# Fitting a nanobody to a helical face and a strand edge

How does one binder hold both a helix and a strand? A helix keeps most of its backbone hydrogen bonds to itself and must be recognized largely by its side chains, whereas an exposed strand can pair backbone to backbone. Our site, on a PD-(D/E)XK endonuclease-like domain-containing protein from a Methanomicrobiales archaeon, presents both, with charged groups among the greasy ones.

Target sequence: MQRVKQEFCELPFVITFNGKRVTGKIDRLCERGDGTWMVIDYKSEGVVPEEYALVAETYAVSMGIYVEAARQILPGKTVEGWLYFTETGEFWNAGT

Starting nanobody, 121 residues: QVQLQESGGGLVQAGGSLRLSCAASRSLDDIFATNWYRQPPGMQRELVATINILGSTAYADSVKGRFTISRDRARNTVYLQMNSLKPEDTGVYYCNAKVLREEVVEPLDYWGQGTQVTVSS

Folding the sequences together gives this model.
């Protein structure tokens, strides 16, 4: 398992998105050894690897909100959005 | 809570077309993504197409170029236009909605009852 330098779990946030006040909670926000921060959202549904890209699109809006929230918390840092599919134990980069 | 009602399924010959509809009981502005799944006979349900609240669309490779997902926000309805149908497209088609819960940005899944599509050779 890759070591992380710093992490936050169940991190609450409030931001403005599309002119609306939106609240939420980031499952995990981790700093990787290279200084990149990862927003990680856990998905427990059974998804085969061939479907990851398409399934990730069904979460693109909520991931975009989480990443924006993380960027406001971490100004000047590189932030990436990631899904973690708990049934297979695999990460999927959902973009920035 | 959201109710989803599919319609437009039926029997069609290969090469034909069908248009499925999914009517939502609340505004599409409250729905992060609306998805079409299908379950072929004896197989697991598979994701076919998605359209999100921003209007972005994506498709499974097996249907690209043949299927088009779209929406009518005035009628709170999402459509799946299915052209050049093949026997392999036979299955029960389900509408799924991922809904924003105002207090928490955590999508909740709602499912329709499904509509049968049968493509004869």
């Amino acid at each position: 398992m890759q070591r992380v330098k710093q992490e936050f779990c169940e991190l609450p946030f409030v931001i403005t998105f599309n002119g609306k006040r939106v609240t939420g909670k980031i499952d995990r926000l981790c700093e990787r050894g290279d200084g990149t921060w990862m927003v990680i959202d856990y998905k427990s549904e059974g998804v085969v690897p061939e479907e990851y890209a398409l399934v990730a699109e069904t979460y693109a809006v909520s991931m975009g909100i989480y990443v924006e929230a993380a960027r406001q918390i971490l100004p000047g840092k590189t932030v990436e959005g990631w899904l973690y599919f708990t049934e297979t134990g695999e990460f999927w980069n959902a973009g920035t | 809570q959201v109710q989803l009602q599919e319609s437009g399924g039926g029997l069609v010959q290969a090469g034909g077309s069908l248009r499925l509809s999914c009517a939502a009981s609340r505004s599409l502005d409250d729905i992060f993504a609306t998805n079409w799944y299908r379950q072929p006979p004896g197989m697991q349900r598979e994701l076919v197409a998605t359209i999100n609240i921003l209007g972005s669309t994506a498709y499974a490779d097996s249907v690209k170029g043949r299927f088009t997902i779209s929406r009518d926000r005035a009628r709170n309805t999402v459509y799946l236009q299915m052209n050049s149908l093949k026997p392999e497209d036979t299955g029960v088609y389900y509408c799924n909605a991922k809904v924003l819960r105002e207090e928490v940005v955590e999508p909740l899944d709602y499912w329709g009852q499904g509509t049968q599509v049968t493509v004869s050779s």

Every structure and binding effect here is computed rather than measured. Numbering runs sequentially along each chain, not by an antibody scheme.

Initially, the binder's CDR1 and CDR2 loops rest around the target's helical T58 and V61, while framework L47 meets target E51, L54 and V55. In CDR3, K98 and P107 lie against target Y59, and V105 reaches the strand at target T23. Each candidate is built from, and compared with, the best design so far, the incumbent.

## The loops across helix and strand

Is the A33→T, L54→F, A58→Y variant a weaker or stronger partner for the target?

Result: Far weaker, the prediction says. The original residues touch target T58, V61 and E57, respectively, but the candidate cannot be placed reliably. All the replacements are larger, so crowding is plausible, though no single mutation can be blamed.

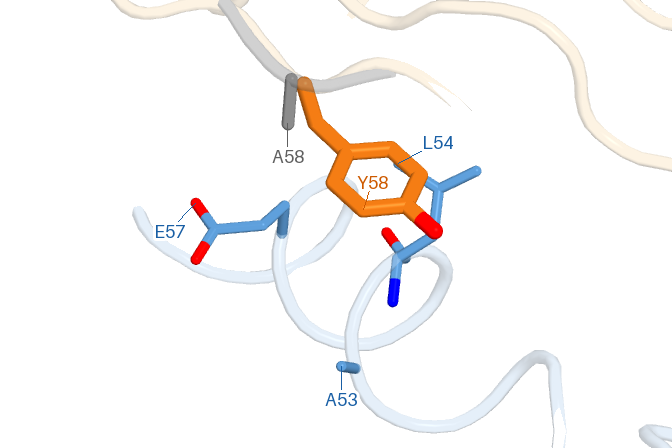
A58→Y, overlaid on the incumbent's pose near target A53, L54 and E57, with the old side chain gray, the new one orange and target residues blue. The close-ups each come from a single predicted structure, whose polar contacts are dashed; the description keeps to bonds found in a majority of the models.

Does the Y59→T, K98→V, V105→A variant bind less well than the incumbent?

Result: Yes, it is predicted to bind far less well. Binder Y59 only grazes the target, but K98 hydrogen-bonds to target Y59, and V105 nestles among target F13, V22, S62, I65 and Y66. No dependable pose emerges. Removing lysine's amino group and shrinking the side chain in that largely hydrophobic pocket could both be costly.

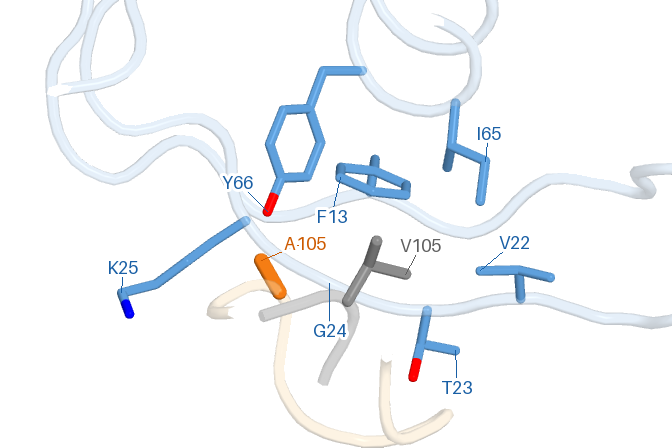
V105→A, with target F13, V22, I65 and Y66.

Compared with the incumbent, do N52→G, Y59→H and V105→P improve binding?

Result: No, predicted binding declines sharply. In the incumbent, N52 leans on target V61, Y59 brushes target L54, and the V105 backbone pairs with target T23. The new contacts are uncertain. Glycine has no side chain to pack and proline no backbone NH to donate, and either might contribute.

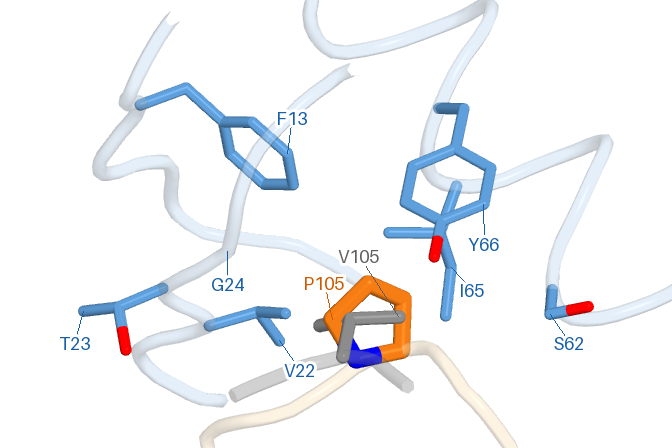
V105→P, with target F13, V22, T23 and Y66.

Would L100→I strengthen the binder's grip?

Result: No, computed binding stays roughly where it was. Neither isomer keeps a steady target contact from this CDR3 position, which may explain the indifference. Elsewhere, binder F32 picks up target F17, while L47 loses its backbone hydrogen bond to target E51. A tie leaves the incumbent in place.

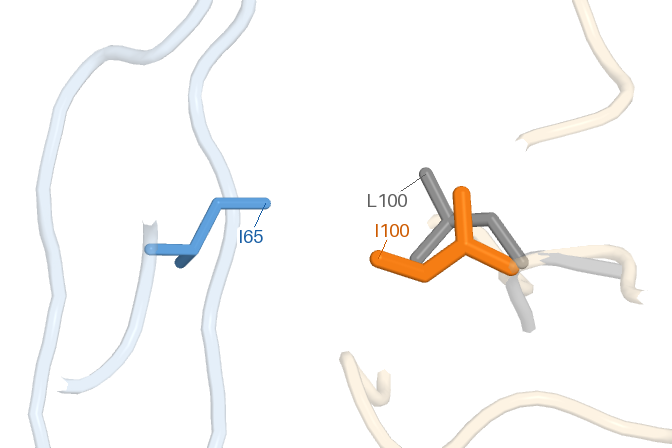
L100→I, with target I65.

Is binding diminished in the N35→R, L54→M, E103→Y variant?

Result: Yes, greatly diminished in the prediction. Beforehand, binder N35 sits against target T58, L54 against target V61, and E103 just reaches target T23. Afterwards there is no trustworthy arrangement to inspect. A long, charged arginine may fit poorly against T58, but its effect is not isolated.

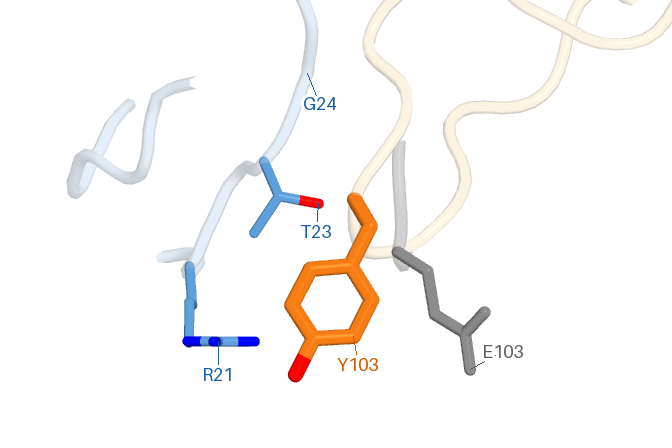
E103→Y, with target R21, T23 and G24.

Is this a worse binder after F32→Y, N35→S and P107→A?

Result: No, it is expected to bind about the same. Binder Y32 keeps target V61 but loses S62, S35 scarcely reaches target T58, and A107 lets go of target Y59. Meanwhile, binder L100 finds target I65, and E102 replaces V105 in hydrogen-bonding to target T23. These gains may offset the losses.

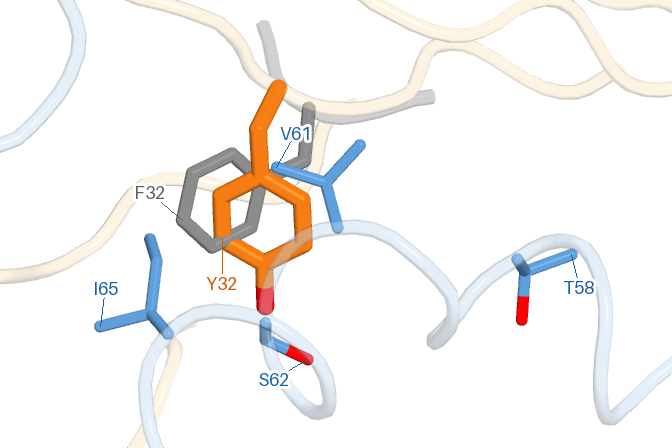
F32→Y, with target T58, V61, S62 and I65.

Does V105→I make a weaker or stronger partner?

Result: Apparently neither, as modelled. Isoleucine packs against target F13 and T23, whereas valine reaches across the pocket and makes backbone hydrogen bonds to target T23 and Y66. The extra carbon seems tolerated without bringing a benefit here.

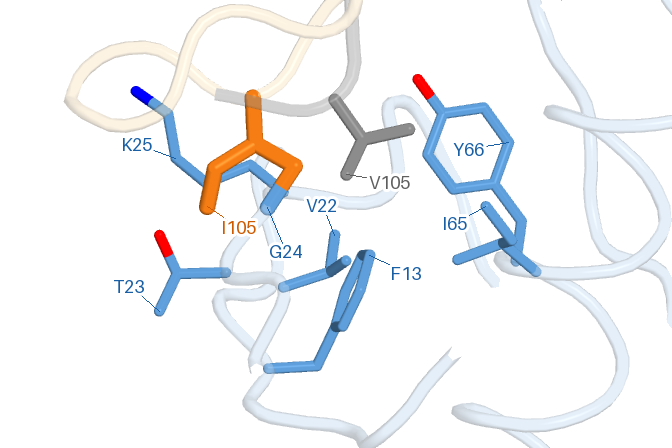
V105→I, with target F13, V22, T23 and Y66.

## CDR1, CDR2 and the helical face

Does the F32→H, N35→E, L54→F variant bind less well than the incumbent?

Result: Yes, far less well, by prediction. The original side chains cover target T58, V61 and S62, and the candidate finds no convincing placement. Histidine is more polar than phenylalanine, glutamate is costly to bury, and phenylalanine is bulkier than leucine. Any of these might disturb the fit.

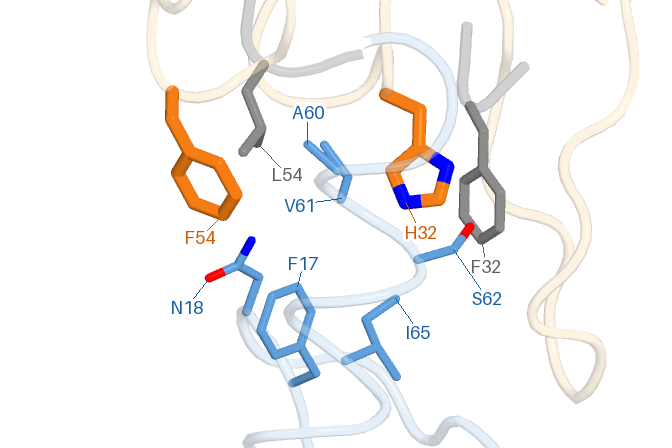
F32→H and L54→F, with target F17, V61, S62 and I65.

Set beside the incumbent, does the I53→N version show improved binding?

Result: No, modelled binding declines. In CDR2, I53 packs against target V61, which asparagine only skims. Its neighbors N52 and L54 also lose V61, and binder L47 loses its hydrogen bond to target E51. The cost may lie in this wider loosening more than in the one side-chain contact.

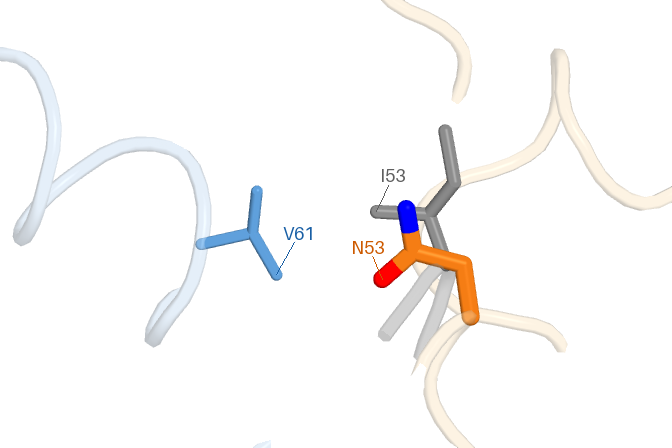
I53→N, with target V61.

Would F32→M tighten the hold on the target?

Result: Yes, it strengthens predicted binding, and this candidate becomes the incumbent. Methionine in CDR1 touches target V61 and S62 just as phenylalanine does, so the contacts alone do not explain the gain. Perhaps a flexible, nonpolar chain follows the helix surface better than a rigid ring.

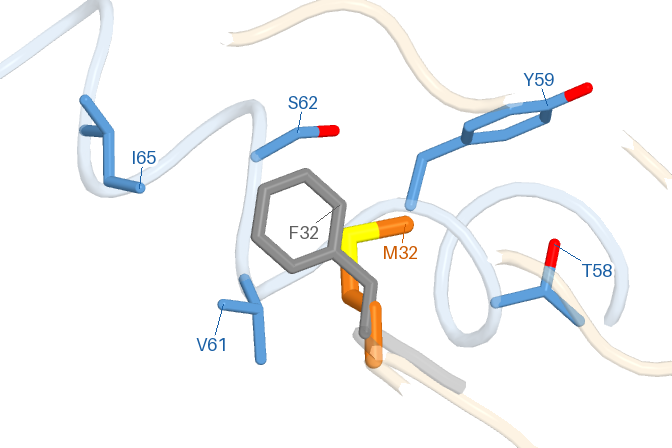
F32→M, with target T58, V61, S62 and I65.

Is binding diminished by A58→P, Y59→F and L100→F?

Result: Yes, computed binding is much diminished. Binder P58 adds target L54 to its E57 contact, F59 still only brushes target L54, and F100 settles against target F17 and I65, where leucine makes only glancing contact with the helix. However, binder A33 loses target T58, and V105 loses its hydrogen bond to target Y66. Binder E106 gains a salt bridge to target K43 but approaches the like-charged D41. New contacts, it seems, need not repay what they displace.

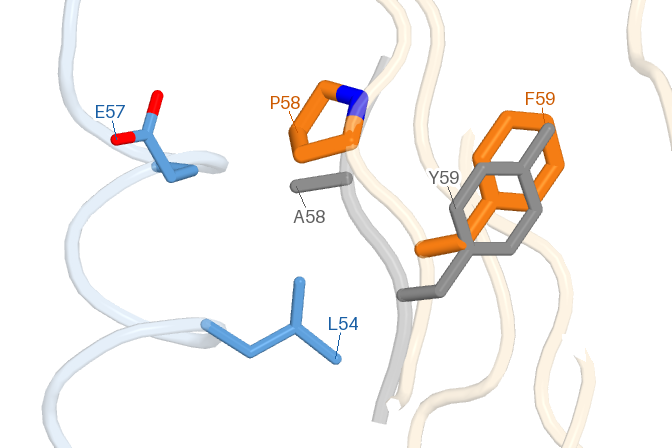
A58→P and Y59→F, with target L54 and E57.

After N52→F, is the nanobody a worse binder than the incumbent?

Result: Yes, it is predicted to bind far worse. The compact asparagine in CDR2 lies by target V61, and with phenylalanine no reliable pose is found. A greasy ring might seem a natural partner for valine, but this lone mutation suggests there is too little room.

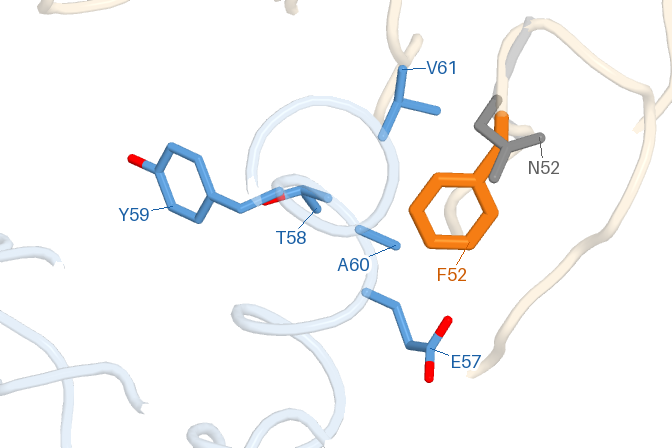
N52→F, overlaid on the incumbent's pose near target E57, T58 and V61.

Is the N35→T variant a weaker or stronger partner?

Result: Neither, it appears from the prediction. Threonine rests on target T58 as asparagine does, and binder L47 adds packing against target E51. Together with the earlier serine, this suggests that position 35 accepts small, neutral, polar side chains. The incumbent keeps N35.

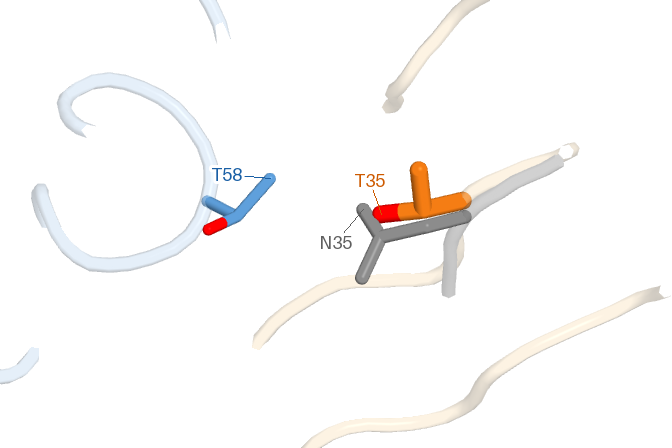
N35→T, with target T58.

## CDR3 and the charged rim

Does the S56→R, V104→P, P107→V variant bind less well than the incumbent?

Result: No, it is modelled to bind better, and all three mutations carry forward. Where serine has no lasting contact, R56 in CDR2 forms a salt bridge with target E57. Binder position 104 still grazes target T23 and G24, and 107 still lies on target Y59. Binder E102 takes over backbone pairing with T23 from E103, which gains a salt bridge to target R21, while N52 and I53 ease off target V61. Charge pairing is an appealing explanation, though the mutations cannot be separated.

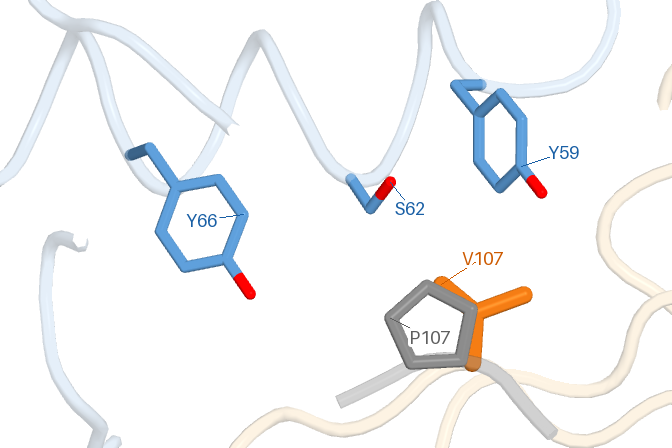
P107→V, with target Y59, S62 and Y66.

Against this incumbent, do T34→I, I53→S and V105→I improve binding?

Result: No, predicted binding is on a par, so none is kept. Binder position 34 has no steady contact either way, and I105 adds packing against target V22 and I65. Binder N35 and T50 trade packing for hydrogen bonds at target T58. I53 now only skims target V61, as does serine, perhaps explaining why a polar replacement is tolerated this time.

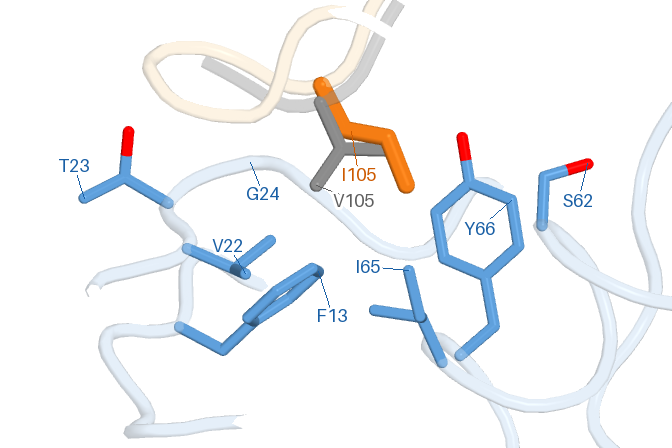
V105→I, with target V22, T23, I65 and Y66.

Would R56→Q, A58→S and K98→R strengthen the grip?

Result: No, they weaken the predicted grip. Glutamine gives up the salt bridge to target E57, although binder S58 now hydrogen-bonds there. R98 keeps hold of target Y59, adding a hydrogen bond to target T58 and a salt bridge to target E45. Yet binder D109 and E46 approach the like-charged target E45 and E51, respectively, and E102 unpairs from target T23. Repulsion and lost bonds may together outweigh the gains.

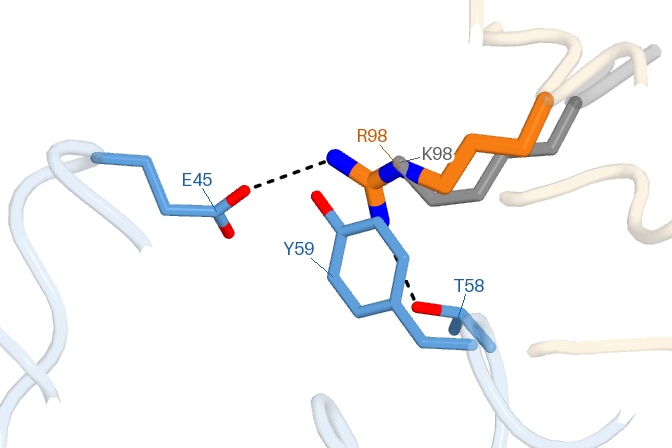
K98→R, with target E45, T58 and Y59.

Is binding diminished in the E106→D variant?

Result: No, computed binding is essentially unchanged. Neither acid holds a steady target contact from this CDR3 position, so shortening the side chain while preserving its charge probably matters little. E106 stays.

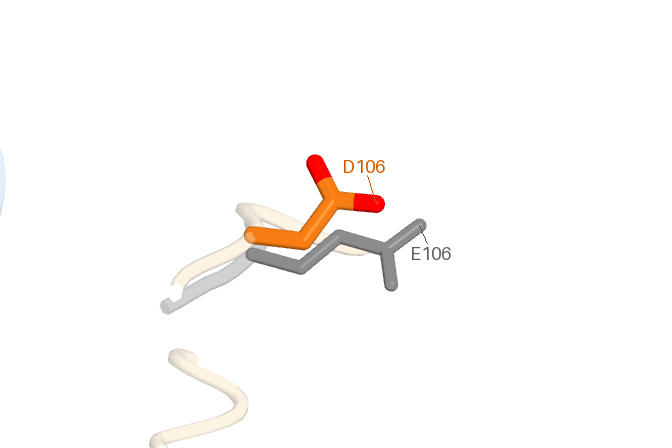
E106→D, with no target residue near enough to draw.

Is this a worse binder after M32→R, A33→M and P104→H?

Result: Yes, it is expected to bind far worse. Binder R32 abandons methionine's packing on target V61 and S62 for a hydrogen bond to the backbone of target T58. M33 and H104 turn glancing contacts into closer ones with target T58 and T23, respectively. But the whole pose shifts, and framework L47 loses target E51 and L54. Added charge and bulk in CDR1 may push the binder out of register.

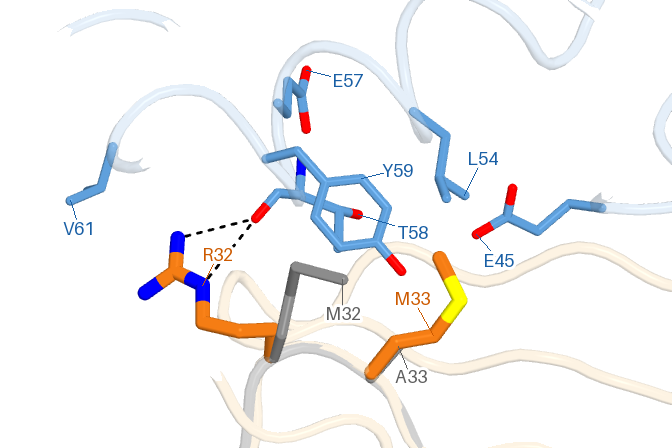
M32→R and A33→M near target T58, Y59 and V61, with the old binder overlaid on the new pose.

Is the E102→G, P104→T, V105→I variant a weaker or stronger partner?

Result: Stronger, the prediction indicates, and it becomes the incumbent. Glycine surrenders E102's salt bridge to target K20 and its backbone pairing with target T23, while position 104 remains lightly engaged. I105 keeps its own pairing with T23 and extends its packing from target Y66 to F13, V22, S62 and I65. Binder D30 now pairs with K20, L47 reaches target T58, and N52 regains target V61. Since V105→I brings no gain in earlier candidates, it may need this setting, perhaps a more flexible loop, to help.

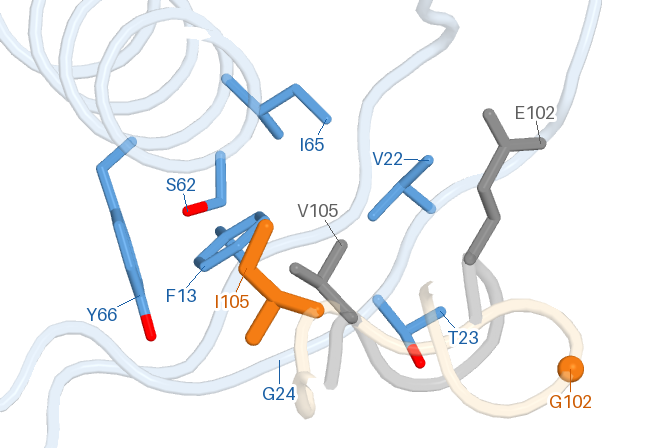
V105→I and E102→G, with target F13, V22, T23, I65 and Y66.

## The interface as a whole

This last candidate is the best overall and is predicted to bind far better than the start. It carries F32→M, S56→R, E102→G, V104→T (by way of proline), V105→I and P107→V.

Final sequence: QVQLQESGGGLVQAGGSLRLSCAASRSLDDIMATNWYRQPPGMQRELVATINILGRTAYADSVKGRFTISRDRARNTVYLQMNSLKPEDTGVYYCNAKVLRGETIEVLDYWGQGTQVTVSS

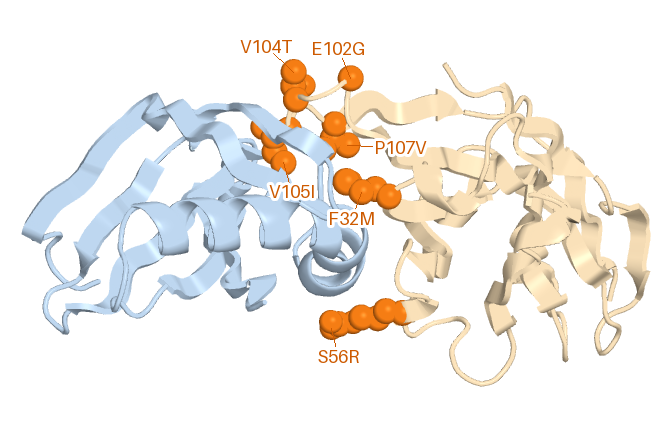
The whole final complex, with the target pale blue, the binder pale orange and side chains that differ from the start as orange spheres.

So what does this target want? At the strand, the predictions favor backbone pairing with target T23, supplied by binder E103 and I105, and a branched hydrophobic side chain at 105 for the pocket formed by target F13, V22, S62, I65 and Y66.

Along the helical face, they favor flexible, nonpolar methionine at binder 32 and compact N52 beside hydrophobic I53, all against target V61. Small, neutral residues at binder 33, 35 and 50 suit target T58, while K98 and V107 hold target Y59. Framework L47, never mutated, covers target L54 and V55. At the rim, the favored design matches charges, pairing binder R56 with target E57 and binder D30 with target K20.

The predictions argue most directly against phenylalanine at binder 52 and asparagine at 53. More tentatively, because these mutations come in groups, they discourage charge at 32 or 35, added bulk at 33 or 58, alanine or proline at 105, and any change that brings the binder's acidic groups close to the target's own.